# A nanobody against an Lrp/AsnC ligand-binding domain

The surface covered by this nanobody comprised one face of a helix and the edge of a neighboring strand, on an Lrp/AsnC ligand binding domain-containing protein from Actinomycetota. The binder's CDR3 lay across helix and strand, while CDR1, CDR2 and part of the framework gathered around the start of the helix.

Target sequence: MVQAYILIQTEVGKAAAVAAEIAGSPGVLSAEDVTGPYDVIVRAEAENVDQLGKMVTSRIQETEGITRTLTCPVVHL

Starting nanobody: QVQLQESGGGLVQAGGSLRLSCAASGTDDGIYITGWYRQAPGKQREWVAGIVSRHITDYADFVKGRFTISRDNAKNTVFLQMNSLKPEDTAVYYCNRRNLETGRYDEPWGKGTQVTVSS

Structure prediction before any mutation:
């Protein structure tokens, strides 16, 4: 299992709707609208790093209102 | 534009070892998941191993304990050390990387490197 934070920028006024839609996706542990240079922060998990990349492409980036994403895999030392 | 080139394949007896190299030409400033994939005749291309940083490596179950992925950042090269090779590891091996911002692979895929393991 790997975990990641996914930082999301949305269209103006759409952060709450994007967070709500993403929160229901498989592998999403939480999705919260936030202030700052990004509008939604997602905590997600996947079976492996390849599946993590696929989740971003097929599930997260296809959500209406998203303009940019950045995936930050969690380092476990 | 960055191009990836696979090398290091060959013919080896079962139980043997090979080290594959994935060399990047050009420059970029992105953050990537770099992975090795393989495709045997008549089968779909399948993920083998991936690396994000020196701290995050991952493997498909069928190679765990036998294969090791590593990176030499000074040379922009990712390696796949393949030990205890089996005939079922015979395939064309490809490297590619998925951009963590876009989620996309670099296109087009390379030609790959043939690994043949004799019994």

All structures and binding effects were computed, and none was measured. Numbering runs sequentially along each chain, without an antibody scheme. Every substitution was made in the binder, on the running best, which was initially the starting nanobody.

## CDR3 and the start of the target helix

The predicted verdict on L100G, T102L and Y105T was that binding worsened. Binder L100 had rested against target T71 and P73, with backbone hydrogen bonds to T71. Binder Y105 had hydrogen-bonded to target D50, while T102 only grazed the helix. No reliable pose emerged, but glycine offers no side chain for packing, and threonine has far less reach than tyrosine.

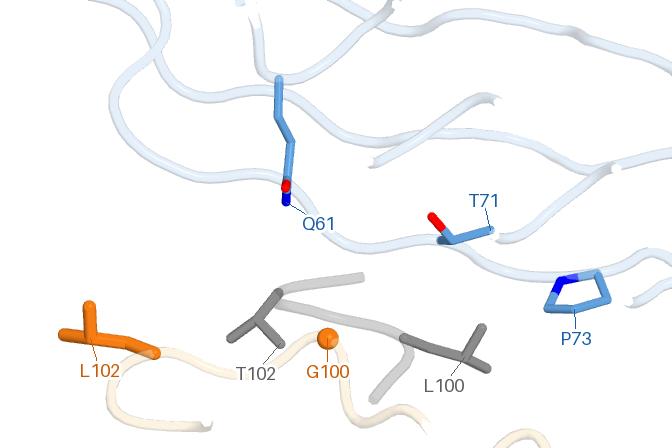
L100G and T102L on the earlier pose near target Q61, T71 and P73, with old side chains gray, new ones orange and target residues blue. These views use one predicted model apiece and draw its polar contacts as dashes; the discussion ignores those that don't recur across predictions.

The variant I33L, L100I and G103D showed a computed loss in affinity. Binder I33, in CDR1, had touched target V49, and the backbone of G103 had bonded to target T57. The new arrangement was uncertain. Aspartate may have been awkward so close to the helix, though either other substitution could have contributed.

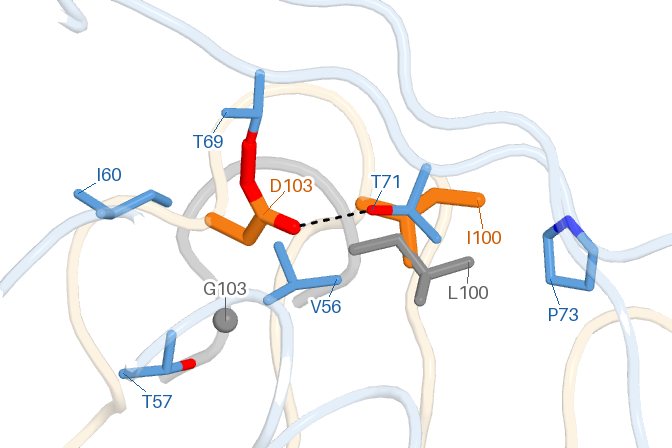
L100I and G103D beside target V56, T57, I60 and T71.

With D58L and E101Y, predicted binding deteriorated sharply. Binder D58, in CDR2, had leaned on target N48 and V49 and hydrogen-bonded to the V49 backbone, as aspartates often do at the start of a helix. Binder E101 had formed a salt bridge with target R68. Both carboxylates were gone, and the variant could not be placed with confidence.

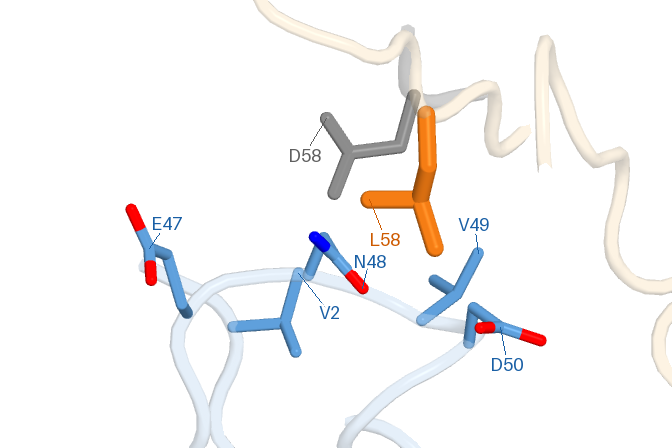
D58L on the earlier pose, near target N48, V49 and D50.

Together, L100S and G103T appeared binding-neutral in the model. Binder S100 kept a backbone bond to target T71 but lost leucine's packing. Binder T103 nestled against target G53 and V56 and added hydrogen bonds to T57, so gains on the helix may have offset losses on the strand.

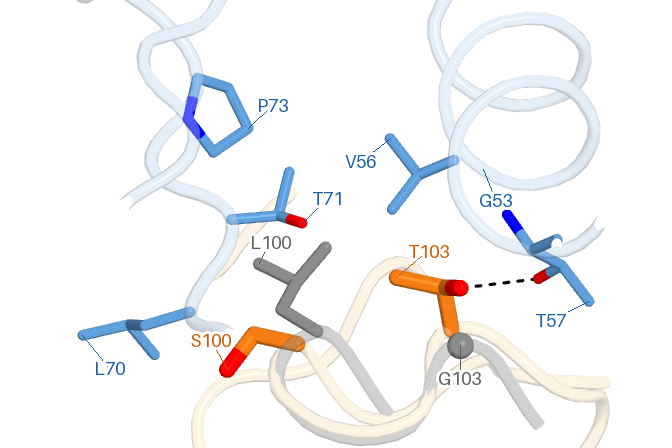
G103T and L100S among target G53, V56, T57 and T71.

The D58P and L100T variant was expected to bind far less tightly than the running best. No trustworthy pose was found. Proline could not supply aspartate's bond to the target V49 backbone, and threonine offered less nonpolar surface to target T71 and P73.

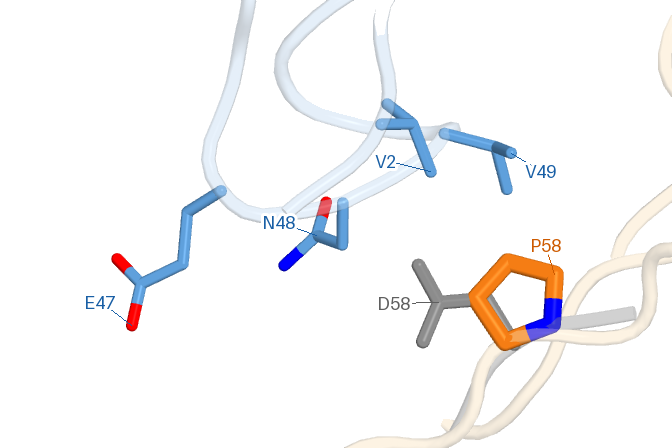
D58P on the earlier pose, beside target N48 and V49.

For G50E, D58N and T102N, the computed verdict was steady binding, but in a different pose. Binder G50 had only brushed target V49, whereas E50 hydrogen-bonded to target Y5 and H76. Binder N58 bonded to target Q3 and R43, and N102 made no lasting contact. The tie therefore said little about what the original site tolerated.

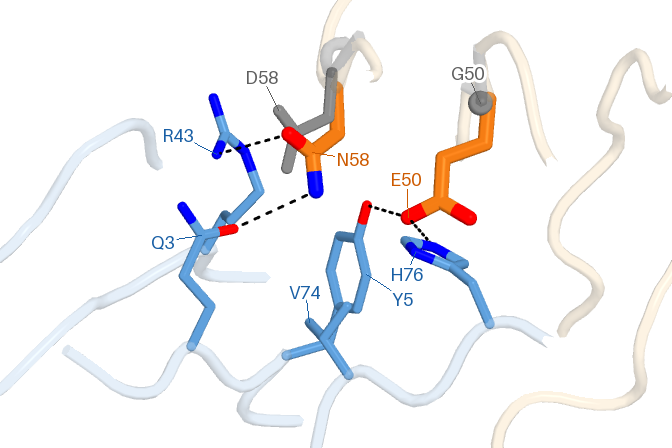
D58N and G50E near target Q3, Y5, R43 and H76, with the old binder laid onto the new pose.

## Around target V49, P73 and the adjoining surface

Variant I33G and H55R suffered a large predicted loss in affinity. Binder I33 had covered target V49, and H55 had lain against target V75. The pose was unresolved, but removing a hydrophobic side chain and putting a charge near a valine both plausibly suited this nonpolar surface poorly.

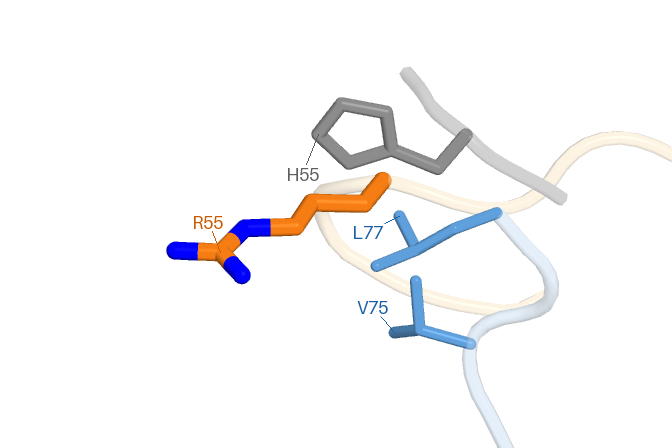
H55R near target V75 and L77.

With R98I and E101D, modelled binding held steady. Binder R98 had lain along target G53 and K54, hydrogen-bonding to the G53 backbone and T57, whereas isoleucine simply packed against G53 and T57. Binder D101 lost the salt bridge to target R68 but touched L70 and kept a backbone bond to T69. Binder L100 also lost a backbone bond to target T71. These polar contacts thus seemed dispensable in this combination.

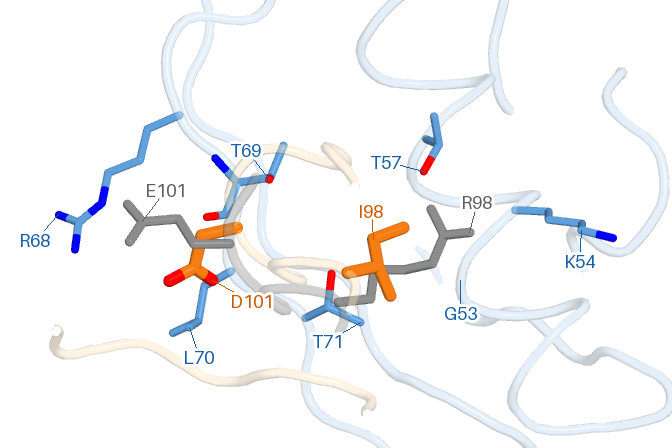
E101D and R98I with target G53, T57, R68, T69 and L70.

As a pair, G50S and V52I appeared to disfavor predicted binding. Binder G50 had barely reached target V49, and V52 had skimmed V49 and P73. Both grew, so crowding was possible, but without a dependable pose the contacts could not explain the loss.

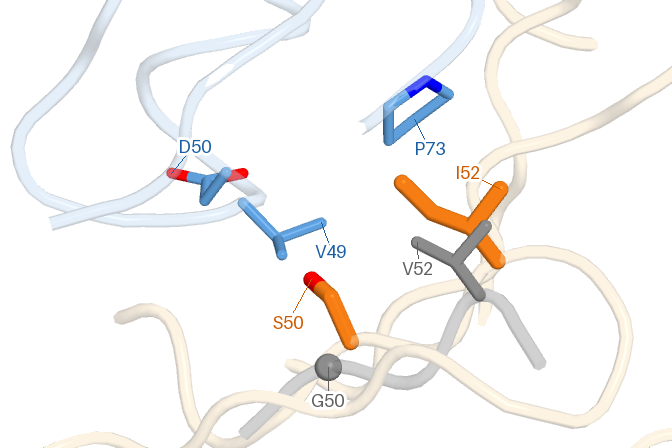
V52I and G50S beside target V49, D50 and P73.

The I33L and I56F variant was expected to bind more tightly than the running best. Binder L33 stayed against target V49. Binder I56 had touched target P73 and V75, whereas F56 spanned V2, V49 and P73, a hydrophobic cluster well suited to a broad aromatic ring. CDR3 also adjusted: binder L100 lost its backbone bonds to target T71, and E101 paired backbone to backbone with T69. Both substitutions were carried forward.

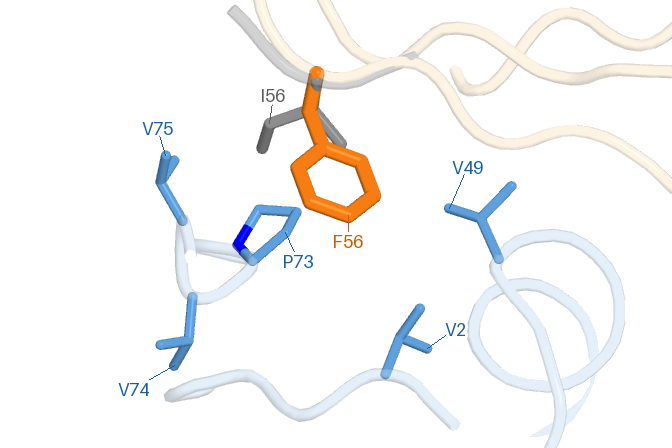
I56F among target V2, V49 and P73, with the old binder laid onto the new pose.

The predicted verdict on V52A, F56I and R98Y was much worse binding. The pose changed, with binder A52 moving from target P73 to C72, and I56 meeting L70 and C72. Binder Y98 left the helix for target T35, G36, P37 and I41. Shrinking the CDR2 side chains may have loosened the original fit, although the tyrosine could also have driven the move.

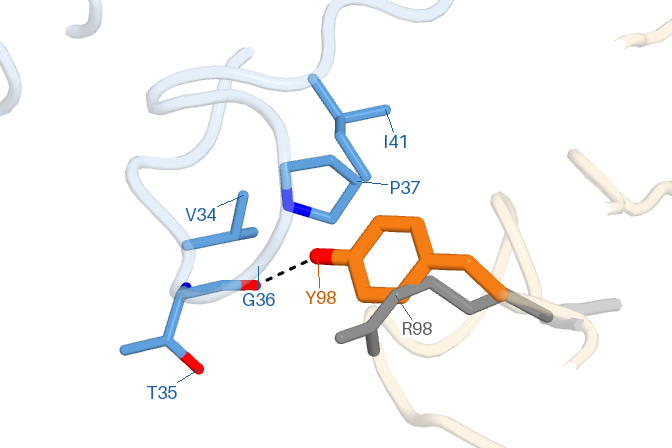
R98Y near target T35, G36, P37 and I41, with the old binder laid onto the new pose.

## Along the target helix

Variant D58F and R98G showed a large computed loss in affinity and no convincing pose. Phenylalanine could not replace the bond from binder D58 to the target V49 backbone. Glycine removed the packing of binder R98 against target G53, K54 and T57. Any relief from separating the positive charges of that arginine and target K54 was apparently insufficient.

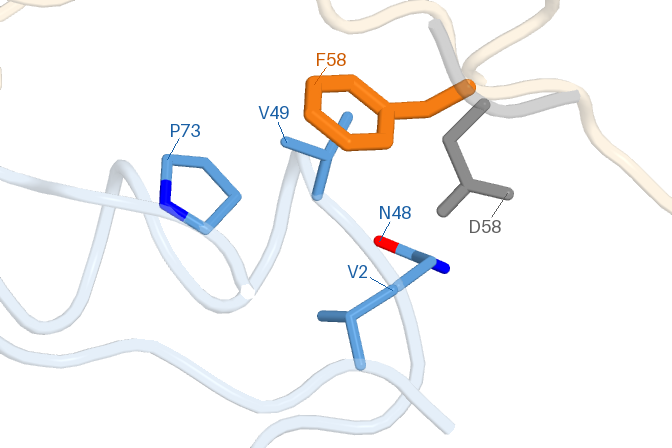
D58F on the earlier pose, near target V2, N48 and V49.

With D58H and E101R, predicted binding fell far below the running best. The binding geometry was uncertain. Histidine put a bulkier ring where aspartate had met the target V49 backbone, and arginine replaced the salt bridge to target R68 with a potential repulsion.

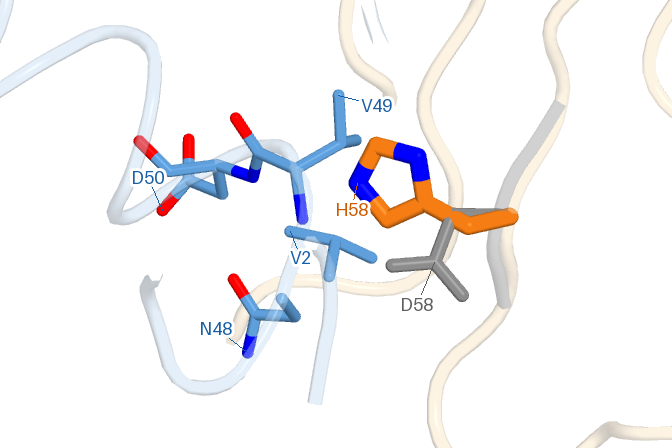
D58H on the earlier pose, beside target N48, V49 and D50.

Together, G50F and R104S appeared to strongly disfavor binding in the model, which gave no settled pose. Binder R104 had made only glancing contact with target Q61. Binder G50 lay near target V49, between the binder's own W47 and V52 in the chain, and may have had no room for a ring.

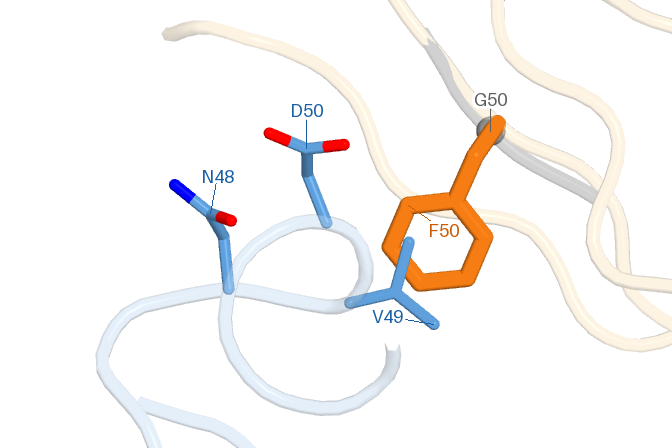
G50F on the earlier pose, near target N48, V49 and D50.

## CDR3 between helix and strand

The N99D and E101S variant was predicted to bind more tightly than the running best. Binder residue 99 only grazed target T57, before and after. Binder S101 exchanged the salt bridge with target R68 for a hydrogen bond and kept the backbone pairing with T69, while binder V52 lost its packing on target P73. These contacts did not explain the gain, but they again suggested that the salt bridge was optional. Both substitutions were kept.

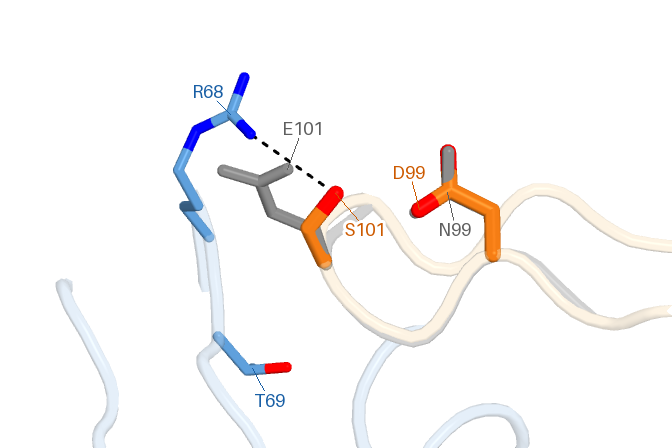
E101S and N99D with target R68 and T69.

For V52L, G103A and R104K, the computed verdict was improved binding. Binder L52 settled against target V49 and P73, which valine had only skimmed. Binder A103 kept glycine's backbone bond to target Q61 and added packing against T57, I60 and Q61. Binder residue 104 had no stable contact in either form, and R98 lost its hydrogen bond to target T57. Better filling of small gaps was a plausible explanation, and all three substitutions entered the running best.

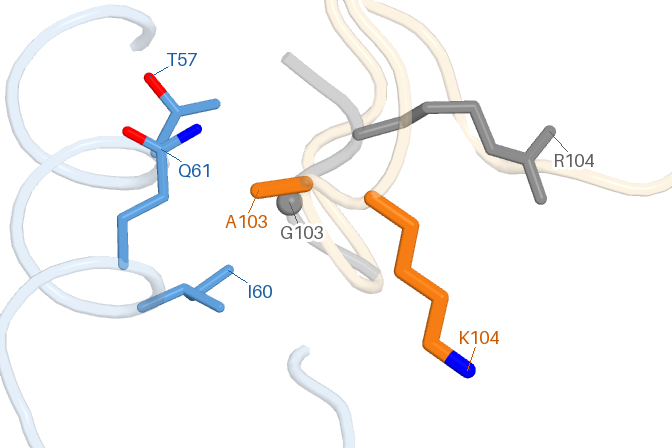
G103A and R104K near target T57, I60 and Q61.

Variant G30D and R98L gave a large predicted loss in affinity. Binder D30, in CDR1, came faintly into contact with target L70 and T71. Binder L98 kept arginine's contact with target G53 but not with K54. Binder S101 lost its backbone pairing with target T69, and packing by Y37 on target D50 and A103 on target Q61 also disappeared. Since isoleucine had been tolerated at 98 in an earlier design, loss of charge alone was an unconvincing explanation.

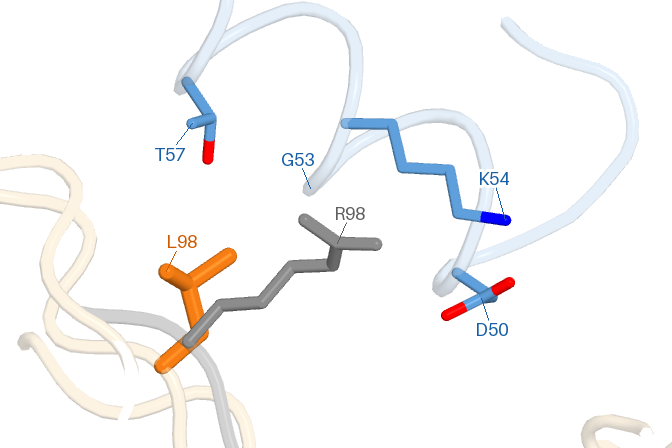
R98L beside target D50, G53, K54 and T57.

With L52A, L100Y and T102V, modelled binding deteriorated greatly. Binder A52 still touched target P73 but no longer V49. Binder Y100 retained the contacts that leucine by then made with target G53, V56 and T71, and added backbone pairing with T69. However, binder V102 lost threonine's faint contacts, and A103 lost its packing on target T57, I60 and Q61. The larger ring may have pushed the loop off the helix, though its effect was not isolated.

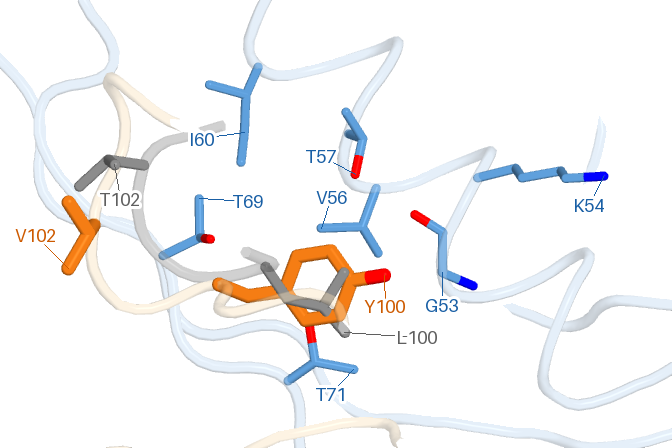
L100Y and T102V near target G53, V56, I60, T69 and T71.

## The whole interface

The best design overall carried I33L, V52L, I56F, N99D, E101S, G103A and R104K. It was predicted to bind far better than the starting nanobody, with a confidently modelled interface.

Final nanobody: QVQLQESGGGLVQAGGSLRLSCAASGTDDGIYLTGWYRQAPGKQREWVAGILSRHFTDYADFVKGRFTISRDNAKNTVFLQMNSLKPEDTAVYYCNRRDLSTAKYDEPWGKGTQVTVSS

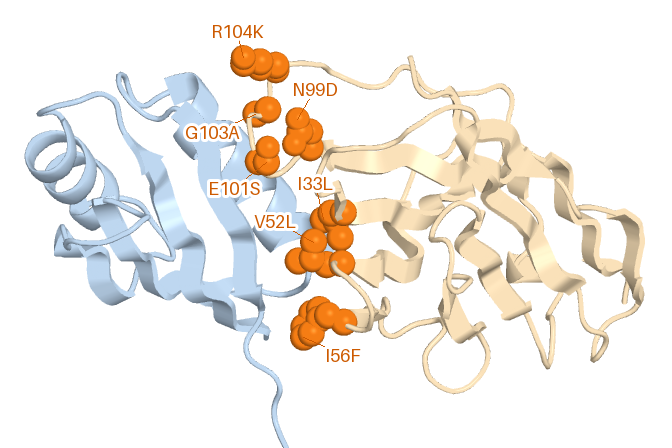
The final complex, with the target pale blue, the binder pale orange and side chains that differ from the start as orange spheres.

Because substitutions always came in groups, each preference remained an inference. The predictions favored hydrophobic cover for target V49 from binder L33, L52 and F56, with L52 also reaching target P73 and F56 reaching P73 and V2. At the start of the helix, they favored retaining binder D58 for its bond to the target V49 backbone, supported by framework W47 and by Y37 bonding to target D50.

In CDR3, the favored arrangement placed R98 along target G53 and K54, and L100 between the helix and target T71. A small polar residue at binder 101 paired its backbone with target T69, and a small residue at 103, alanine in the best design, fitted against target T57, I60 and Q61. Binder I31 added packing on target L70.

The predictions argued against replacing binder D58 or enlarging G50, since every such design either lost ground or changed pose. They also discouraged shrinking binder 33, 52 or 56, and placing tyrosine at 100, tyrosine or arginine at 101, or aspartate at 103. Overall, they favored close nonpolar fit and backbone hydrogen bonds over preserving the salt bridge to target R68.